Mutating a minibinder against a Micromonospora monooxygenase

The target is an antibiotic biosynthesis monooxygenase from Micromonospora.

Target sequence: MRQTTVIRYTTRPEVADENAKLVEDVFAELAQTRPAGLHYATFRLGDGTEFMHVLVAEEGSTALTDTAAFQRFQEGIRSRCAAPPQFEQATVVGSYGFGDI

Starting binder sequence: SFEISEELLRALVEAFESFKEDPSRGNLERVRAVLREIAEKASPDDRRFVEAFLRVLDVPDSEIERLARNRIILSFILGLFVN

Structure prediction before any mutation:
């Protein structure tokens, strides 16, 4: 079964570009490893300090968490956050152009 | 990263691993108990984060297995403690 997760957070302004670069590195690694069963996009919102991760993965999947660049993105994330992240488990109501989700 | 003792961090990691391996109300409550102890000893700013995590982990029995299988949520929460 698949799980859809939405994670939203705001960084301190002075580290927003750093956060974005760390996320870019995650997608660069995923483009090479191409793990199955992971659909993932990250959006930079508002004035550039808010980030939203949308992830659809199989239950129990470790594909993202095994990605070295994701582990590096997680290093120091507490200090980059201006406030606690928001986590939501979601249901896909519809999708187009995001693979078979 | 959070300023927490190495002993509390180790307890948290162990509780998360036990919960992932055996997704039960008892093991979820062990994770939550360690988080509450962390919150009690945390700075006001860190406490806000831990209290938010406690809310994310406040699920009915019917959702426990699904939560334990969401490696992304669990890793993201733990990742905020591990530096």
């Amino acid at each position: 079964m698949r799980q859809t997760t939405v994670i939203r957070y705001t960084t301190r302004p002075e580290v927003a570009d750093e956060n974005a670069k760390l996320v870019e590195d995650v997608f660069a690694e995923l483009a090479q490893t191409r793990p199955a069963g992971l659909h993932y996009a990250t959006f930079r919102l508002g004035d550039g300090t808010e980030f939203m991760h949308v992830l659809v993965a199989e239950e129990g999947s470790t594909a993202l968490t095994d990605t070295a660049a994701f582990q590096r993105f997680q290093e120091g994330i507490r200090s980059r956050c201006a406030a606690p992240p928001q986590f939501e488990q979601a249901t896909v109501v519809g999708s187009y152009g995001f693979g078979d989700i | 990263s959070f300023e927490i003792s190495e002993e509390l961090l180790r307890a948290l990691v162990e509780a998360f691993e036990s919960f992932k391996e055996d997704p039960s109300r008892g093991n979820l409550e062990r994770v939550r108990a360690v988080l509450r102890e962390i919150a009690e000893k945390a700075s006001p700013d860190d406490r806000r984060f831990v209290e938010a995590f406690l809310r994310v982990l406040d699920v009915p029995d019917s959702e426990i297995e699904r939560l334990a299988r969401n490696r992304i949520i669990l890793s993201f929460i733990l990742g905020l403690f591990v530096n």

All structures and binding changes described here were predicted by computation, and none was measured.

The first variant made from the starting template was F76W. Binder F76, in helix 5, lay against the target's I7, Y9, F73, I77 and F87. One would expect this variant to bind about as tightly as the template. Tryptophan kept those partners and reached target H53, while binder I77 lost touch with target F87. This hydrophobic patch apparently had room for a larger ring but did not reward it, so F76 stayed.

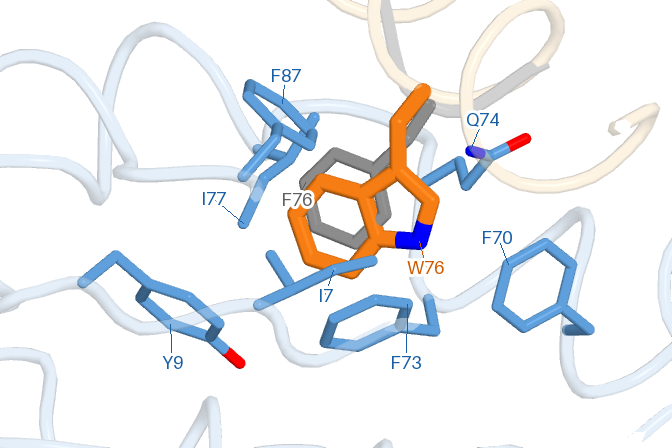
F76W near target I7, Y9, F73, I77 and F87, with the old side chain gray, the new one orange and target residues blue. In every panel, a dashed line is a polar contact in that particular model; a bond that most other predictions lack is treated as absent in the text.

F49M replaced a ring in binder helix 3 that touched target R78, C81, A83, P84 and P85. The variant's affinity was estimated to be far lower than the template's. Methionine held on to only R78 and P84, and binder R48 also came away from P84. A flat ring can cover a proline-rich loop broadly, which a slim, flexible chain probably could not do despite being hydrophobic. The mutation was dropped.

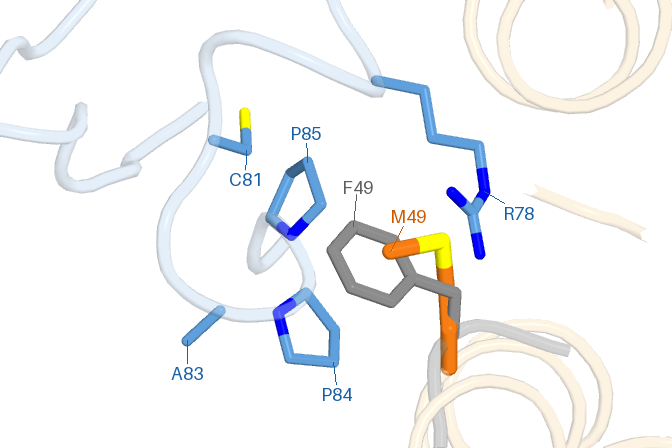
F49M beside target R78, C81, A83, P84 and P85.

I72V shortened a side chain in binder helix 5 that rested on target L55 and L64. Think of it as a neutral mutation for predicted binding. Valine still reached both leucines, suggesting that the smaller branched side chain was enough here. The template kept I72.

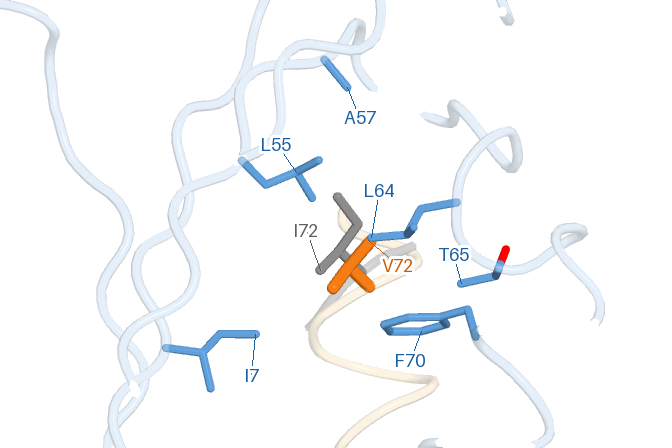
I72V near target L55 and L64.

F2I and G79A were made together. Binder F2, in the N-terminal loop, leaned on target R78, while G79 in helix 5 only grazed target Q74 and I77. When the pair was evaluated, the predicted effect on binding was favorable. I2 maintained the contact with R78, and A79 settled against Q74, although backbone hydrogen bonds to target Q3 and Q74 were lost elsewhere. Alanine adds a methyl group and generally stabilizes a helix better than glycine, which may have helped, but neither mutation was tested alone. This variant became the template.

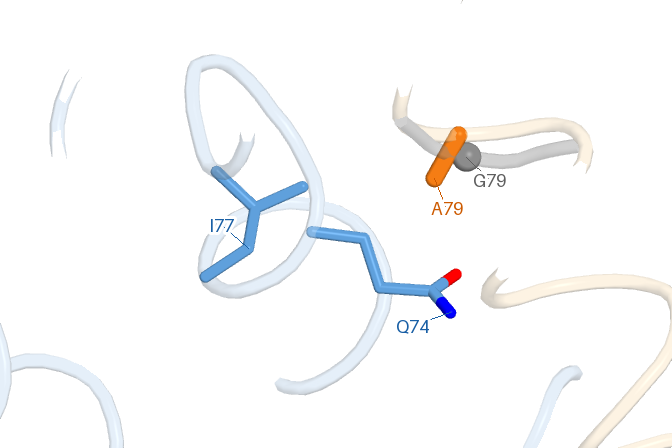
G79A beside target Q74 and I77.

A79F enlarged the binder's new alanine, which touched target Q74. The computed verdict was essentially unchanged binding. The ring spread over target Q71, Q74 and E75, while binder I73 lost target T5 and binder L80 lost target I77. A hydrophobic ring probably had little to gain on such a polar surface, and A79 remained.

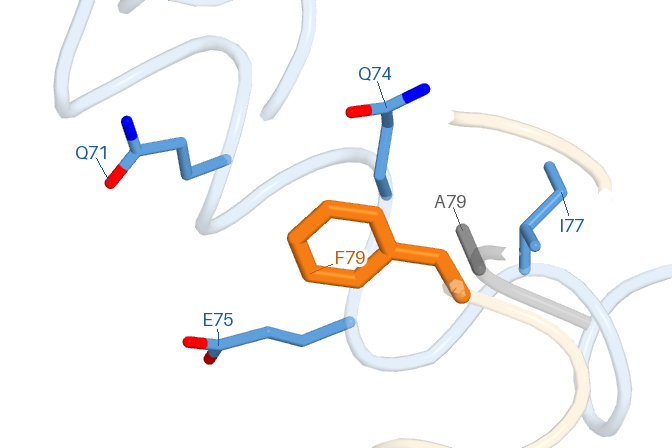
A79F near target Q71, Q74, E75 and I77.

S1Y was combined with N70T. Binder S1 hardly reached target R78, whereas N70, in the loop before helix 5, lay against target Q3 and hydrogen-bonded to T5 and Q89. One would expect the variant to bind much as the template did. Y1 stayed marginal, and T70 exchanged the asparagine's contacts for a hydrogen bond to Q3. Gains and losses among neighboring residues may have balanced out. Neither mutation was kept.

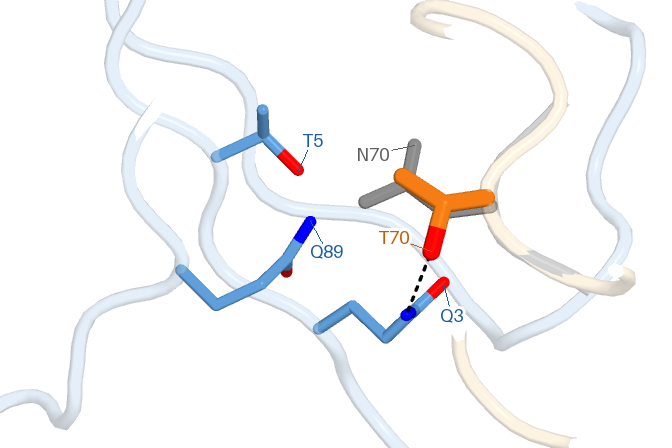
N70T near target Q3, T5 and Q89.

The next variant carried R66S and L80I. Binder R66, in helix 4, formed a salt bridge with target E59, lay along Q3 and made a backbone hydrogen bond to it. Binder L80, in helix 5, touched target I77 and R78. Affinity was estimated to be close to the template's. Serine gave up the salt bridge but kept the backbone bond and added hydrogen bonds to Q3 and Q89, perhaps in compensation. Isoleucine touched the same residues as leucine. The template was left as it was.

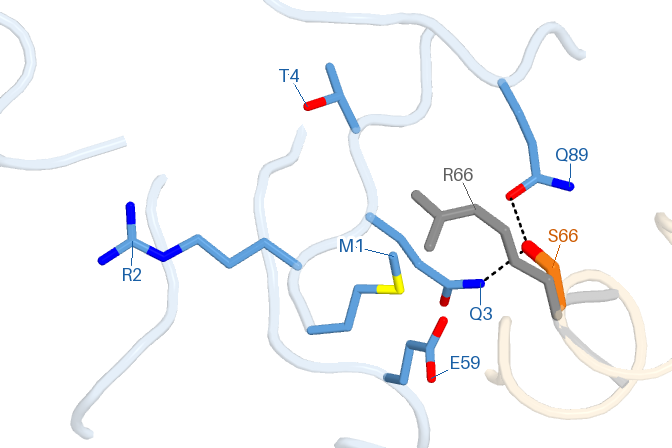
R66S near target Q3, E59 and Q89.

L80M changed only the binder leucine lying against target I77 and R78. It can be thought of as a predicted upgrade to binding. Methionine kept both partners and extended to target P85, though binder N70 lost its hydrogen bond to target Q89. The longer, unbranched chain probably fitted the space between the target's helix and the following loop better than a branched one. M80 joined I2 and A79 in the template.

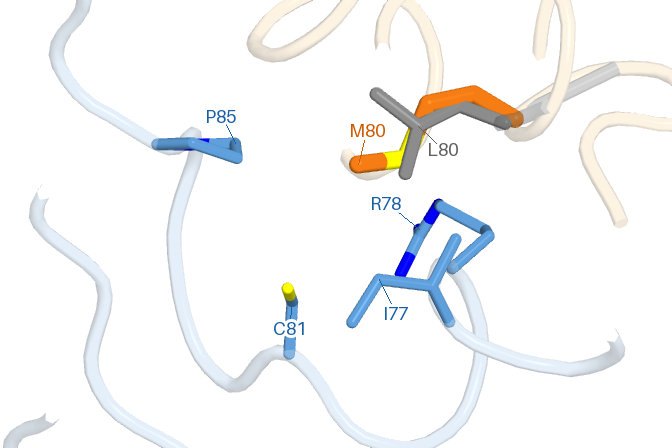
L80M beside target I77, R78, C81 and P85.

M80W put a bulky ring in place of the binder methionine that spanned target I77, R78 and P85. On evaluation, the predicted effect was strongly unfavorable. Tryptophan retained those contacts and added target C81, but binder F49 lost C81, binder A52 lost target P84, and binder F76 lost target Y9. The rigid ring seems to have crowded its neighbors out of position, and new contacts elsewhere did not make up for it. A side chain can touch more of the target while the whole interface fares worse. M80 stayed.

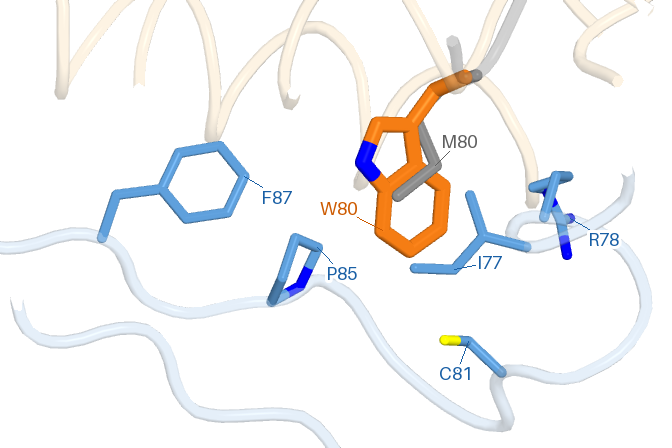
M80W near target I77, R78, C81, P85 and F87.

F49D introduced a negative charge where the binder's ring covered target R78, C81, A83, P84 and P85. The computed verdict was greatly reduced binding. Aspartate formed a salt bridge with R78 and still touched P84, but left the rest of the loop uncovered. Binder D46 lost its own salt bridge to R78, and binder I2 and R48 lost their contacts too. In effect, one salt bridge replaced another, and the likely cost was the missing nonpolar surface. The variant was discarded.

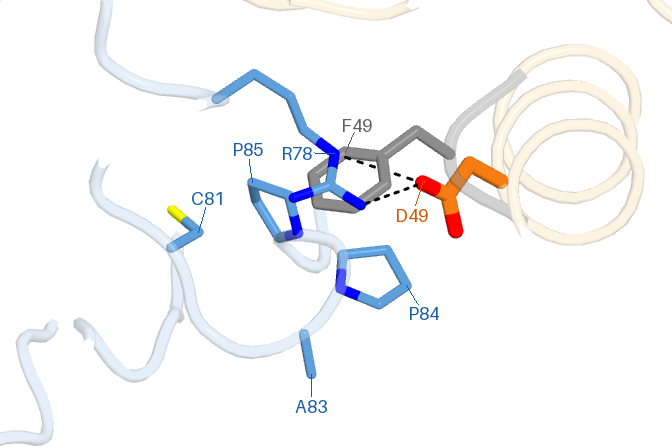
F49D beside target R78, C81, A83, P84 and P85.

R48N was paired with L67M. Binder R48, in helix 3, rested on target P84, and L67, in helix 4, only brushed target Q89. One would expect about the same binding from this variant as from the template. The shorter N48 scarcely reached P84, binder A52 also drew away from that proline, and M67 remained peripheral. Binder N70 regained its hydrogen bond to target Q89. These lighter contacts with P84 appeared dispensable, at least in this combination. Neither mutation was carried forward.

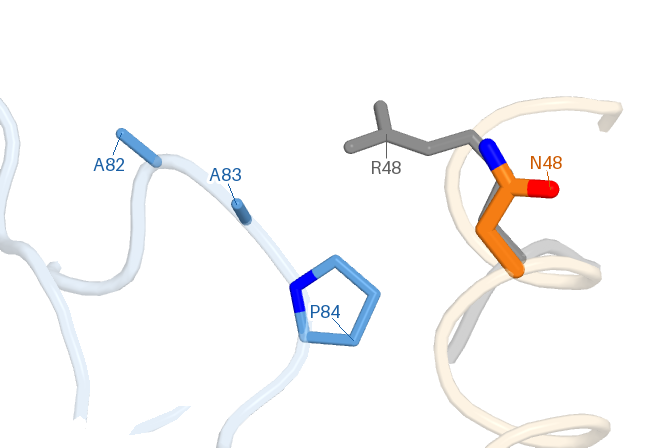
R48N near target A82, A83 and P84.

F53L and R71Q came next. Binder F53, in helix 3, lay against target F87, and R71, in helix 5, against target G60. The variant's estimated affinity was similar to the template's. Leucine nearly lost contact with F87, as binder I73 did, while Q71 touched both G60 and S61. Either the contacts mattered little or the changes offset each other, and the pair could not distinguish these possibilities. The template was retained.

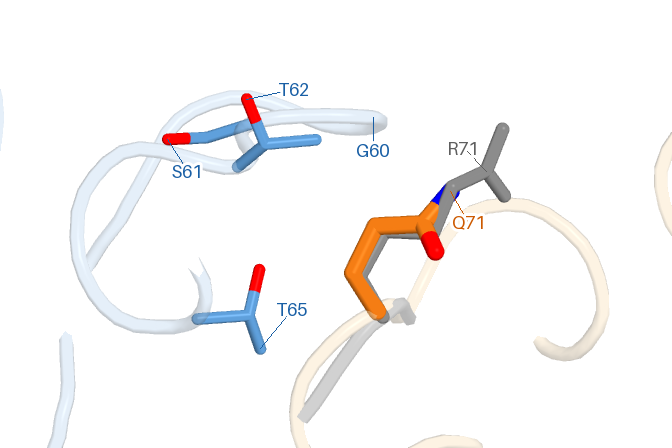
R71Q near target G60, S61, T62 and T65.

F49R placed a long, positively charged side chain at the binder position facing target R78, C81, A83, P84 and P85. Think of it as a large downgrade to predicted binding. Arginine touched only P84, and the salt bridge between binder D46 and target R78 disappeared. Repulsion from R78 may have contributed, but neutral methionine and negative aspartate had also fared far worse than phenylalanine. The explanation that best fitted all three was the loss of the ring's broad coverage of the loop. F49 stayed.

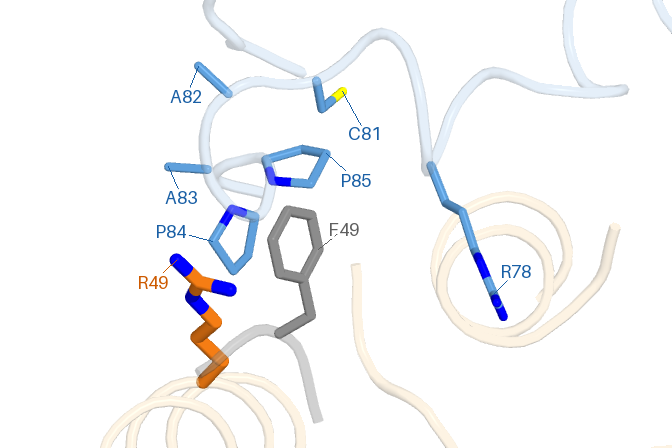
F49R beside target R78, C81, A83, P84 and P85.

I73V trimmed a residue in binder helix 5 that contacted target T5, F87 and Q89. Its evaluation predicted a neutral effect on binding. Valine kept only F87, while binder N70 bonded to target Q89 and binder F76 reached target P85. The hydrophobic contact with F87 may have been the more useful part of the isoleucine's role, or the neighbors may have compensated. The template kept I73.

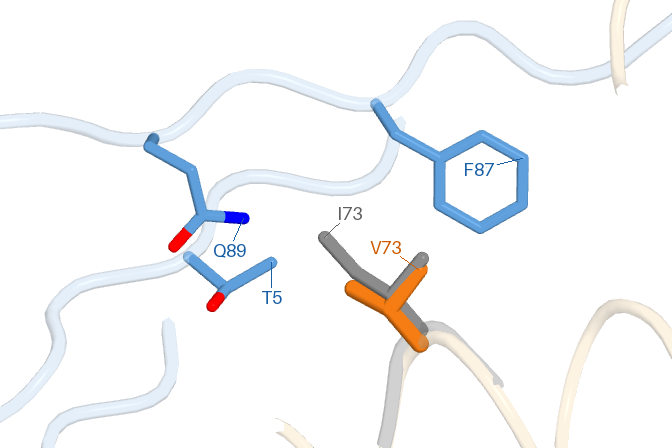
I73V near target T5, F87 and Q89.

L67M was then made alone, at the binder position that just skimmed target Q89. The predicted verdict was little or no change in binding. Methionine made no closer approach, although the hydrogen bond from binder N70 to Q89 returned. Swapping similar hydrophobic residues at the fringe presumably offered little, and L67 remained.

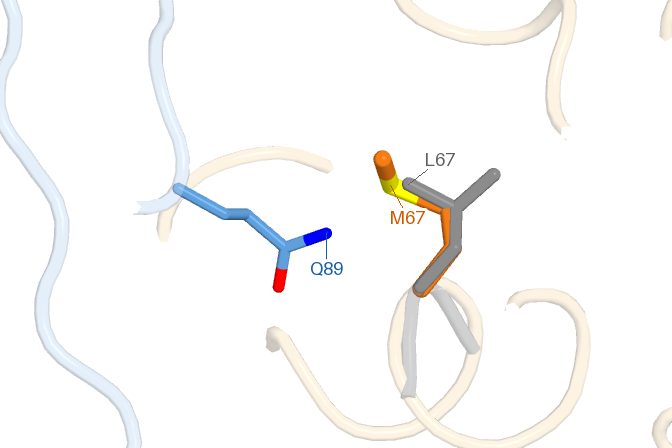
L67M near target Q89.

F76Y added a hydroxyl to the binder ring that sat among target I7, Y9, F73, I77 and F87. One would expect this variant to bind roughly as tightly as the template. Tyrosine traded target Y9 for F70 and kept the other partners, while binder F53 lost target F87. Together with the tryptophan result, this suggested a patch that accepted different aromatic rings about equally. F76 was retained.

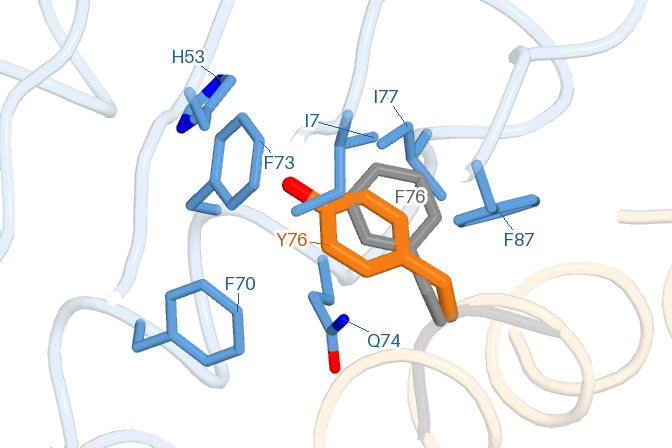
F76Y near target I7, F70, F73, I77 and F87.

R69S removed a positive charge from binder helix 4. R69 lay against target E59, and its backbone hydrogen-bonded to the backbone of target G60. Affinity was estimated to be near that of the template. Serine preserved both interactions and added a hydrogen bond to target Q3. A bond between backbones needs no particular side chain, which probably explained the tolerance. The mutation was not adopted.

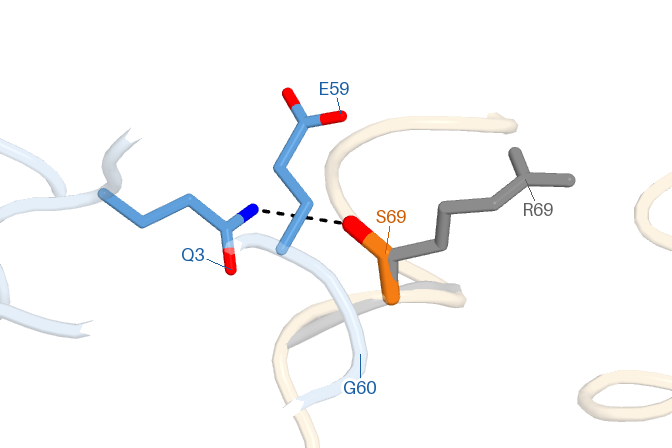
R69S near target Q3, E59 and G60.

R69N substituted an amide for the same binder arginine, next to target E59 and backbone-bonded to G60. It can be regarded as neutral for predicted binding. Asparagine kept both interactions, again suggesting that backbone placement mattered more here than charge or length. R69 stayed.

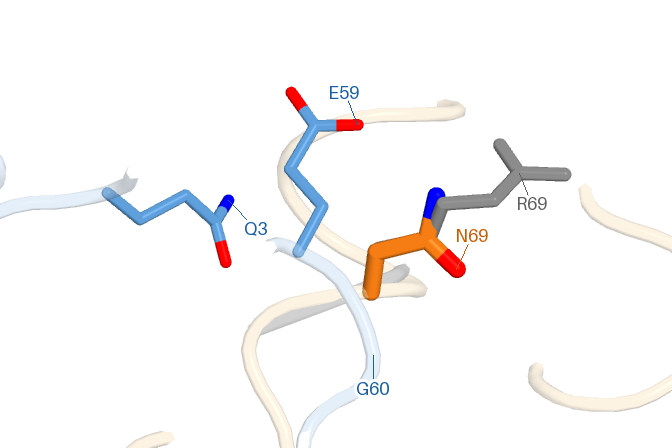
R69N near target Q3, E59 and G60.

The best design overall was the template carrying F2I, G79A and L80M. It was predicted to bind far better than the starting binder, and its interface was modelled with confidence.

Final binder sequence: SIEISEELLRALVEAFESFKEDPSRGNLERVRAVLREIAEKASPDDRRFVEAFLRVLDVPDSEIERLARNRIILSFILAMFVN

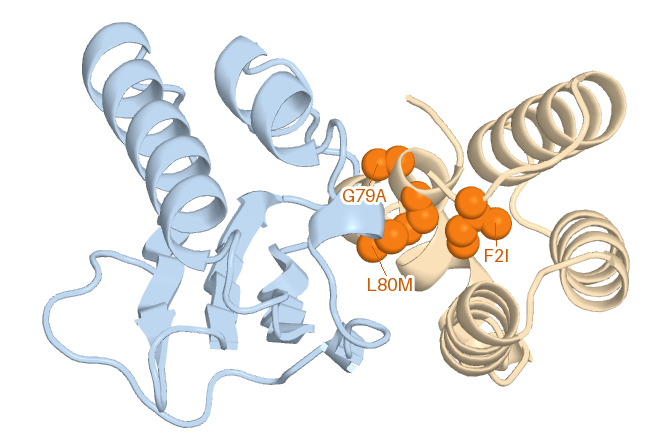
The final complex, with the target pale blue, the binder pale orange and the side chains that differ from the start shown as orange spheres.

For this target, the predictions favor close nonpolar coverage of the stretch from I77 to P85. Binder position 49 did best with phenylalanine, whose ring covered target R78, C81, A83, P84 and P85, with binder D46 forming a salt bridge to R78 nearby. Position 80 favored flexible methionine reaching target P85. Isoleucine at position 2 and alanine at 79 were favored as a pair. Position 76 accepted phenylalanine, tyrosine or tryptophan against the target's hydrophobic patch around I7, F73, I77 and F87, and positions 72 and 73 accepted isoleucine or valine. The polar contacts of binder positions 66 and 69 to 71, around target Q3, E59 and G60, tolerated change without offering a predicted gain. The substitutions the predictions warn against are methionine or a charged residue at position 49, and a side chain as bulky as tryptophan at position 80.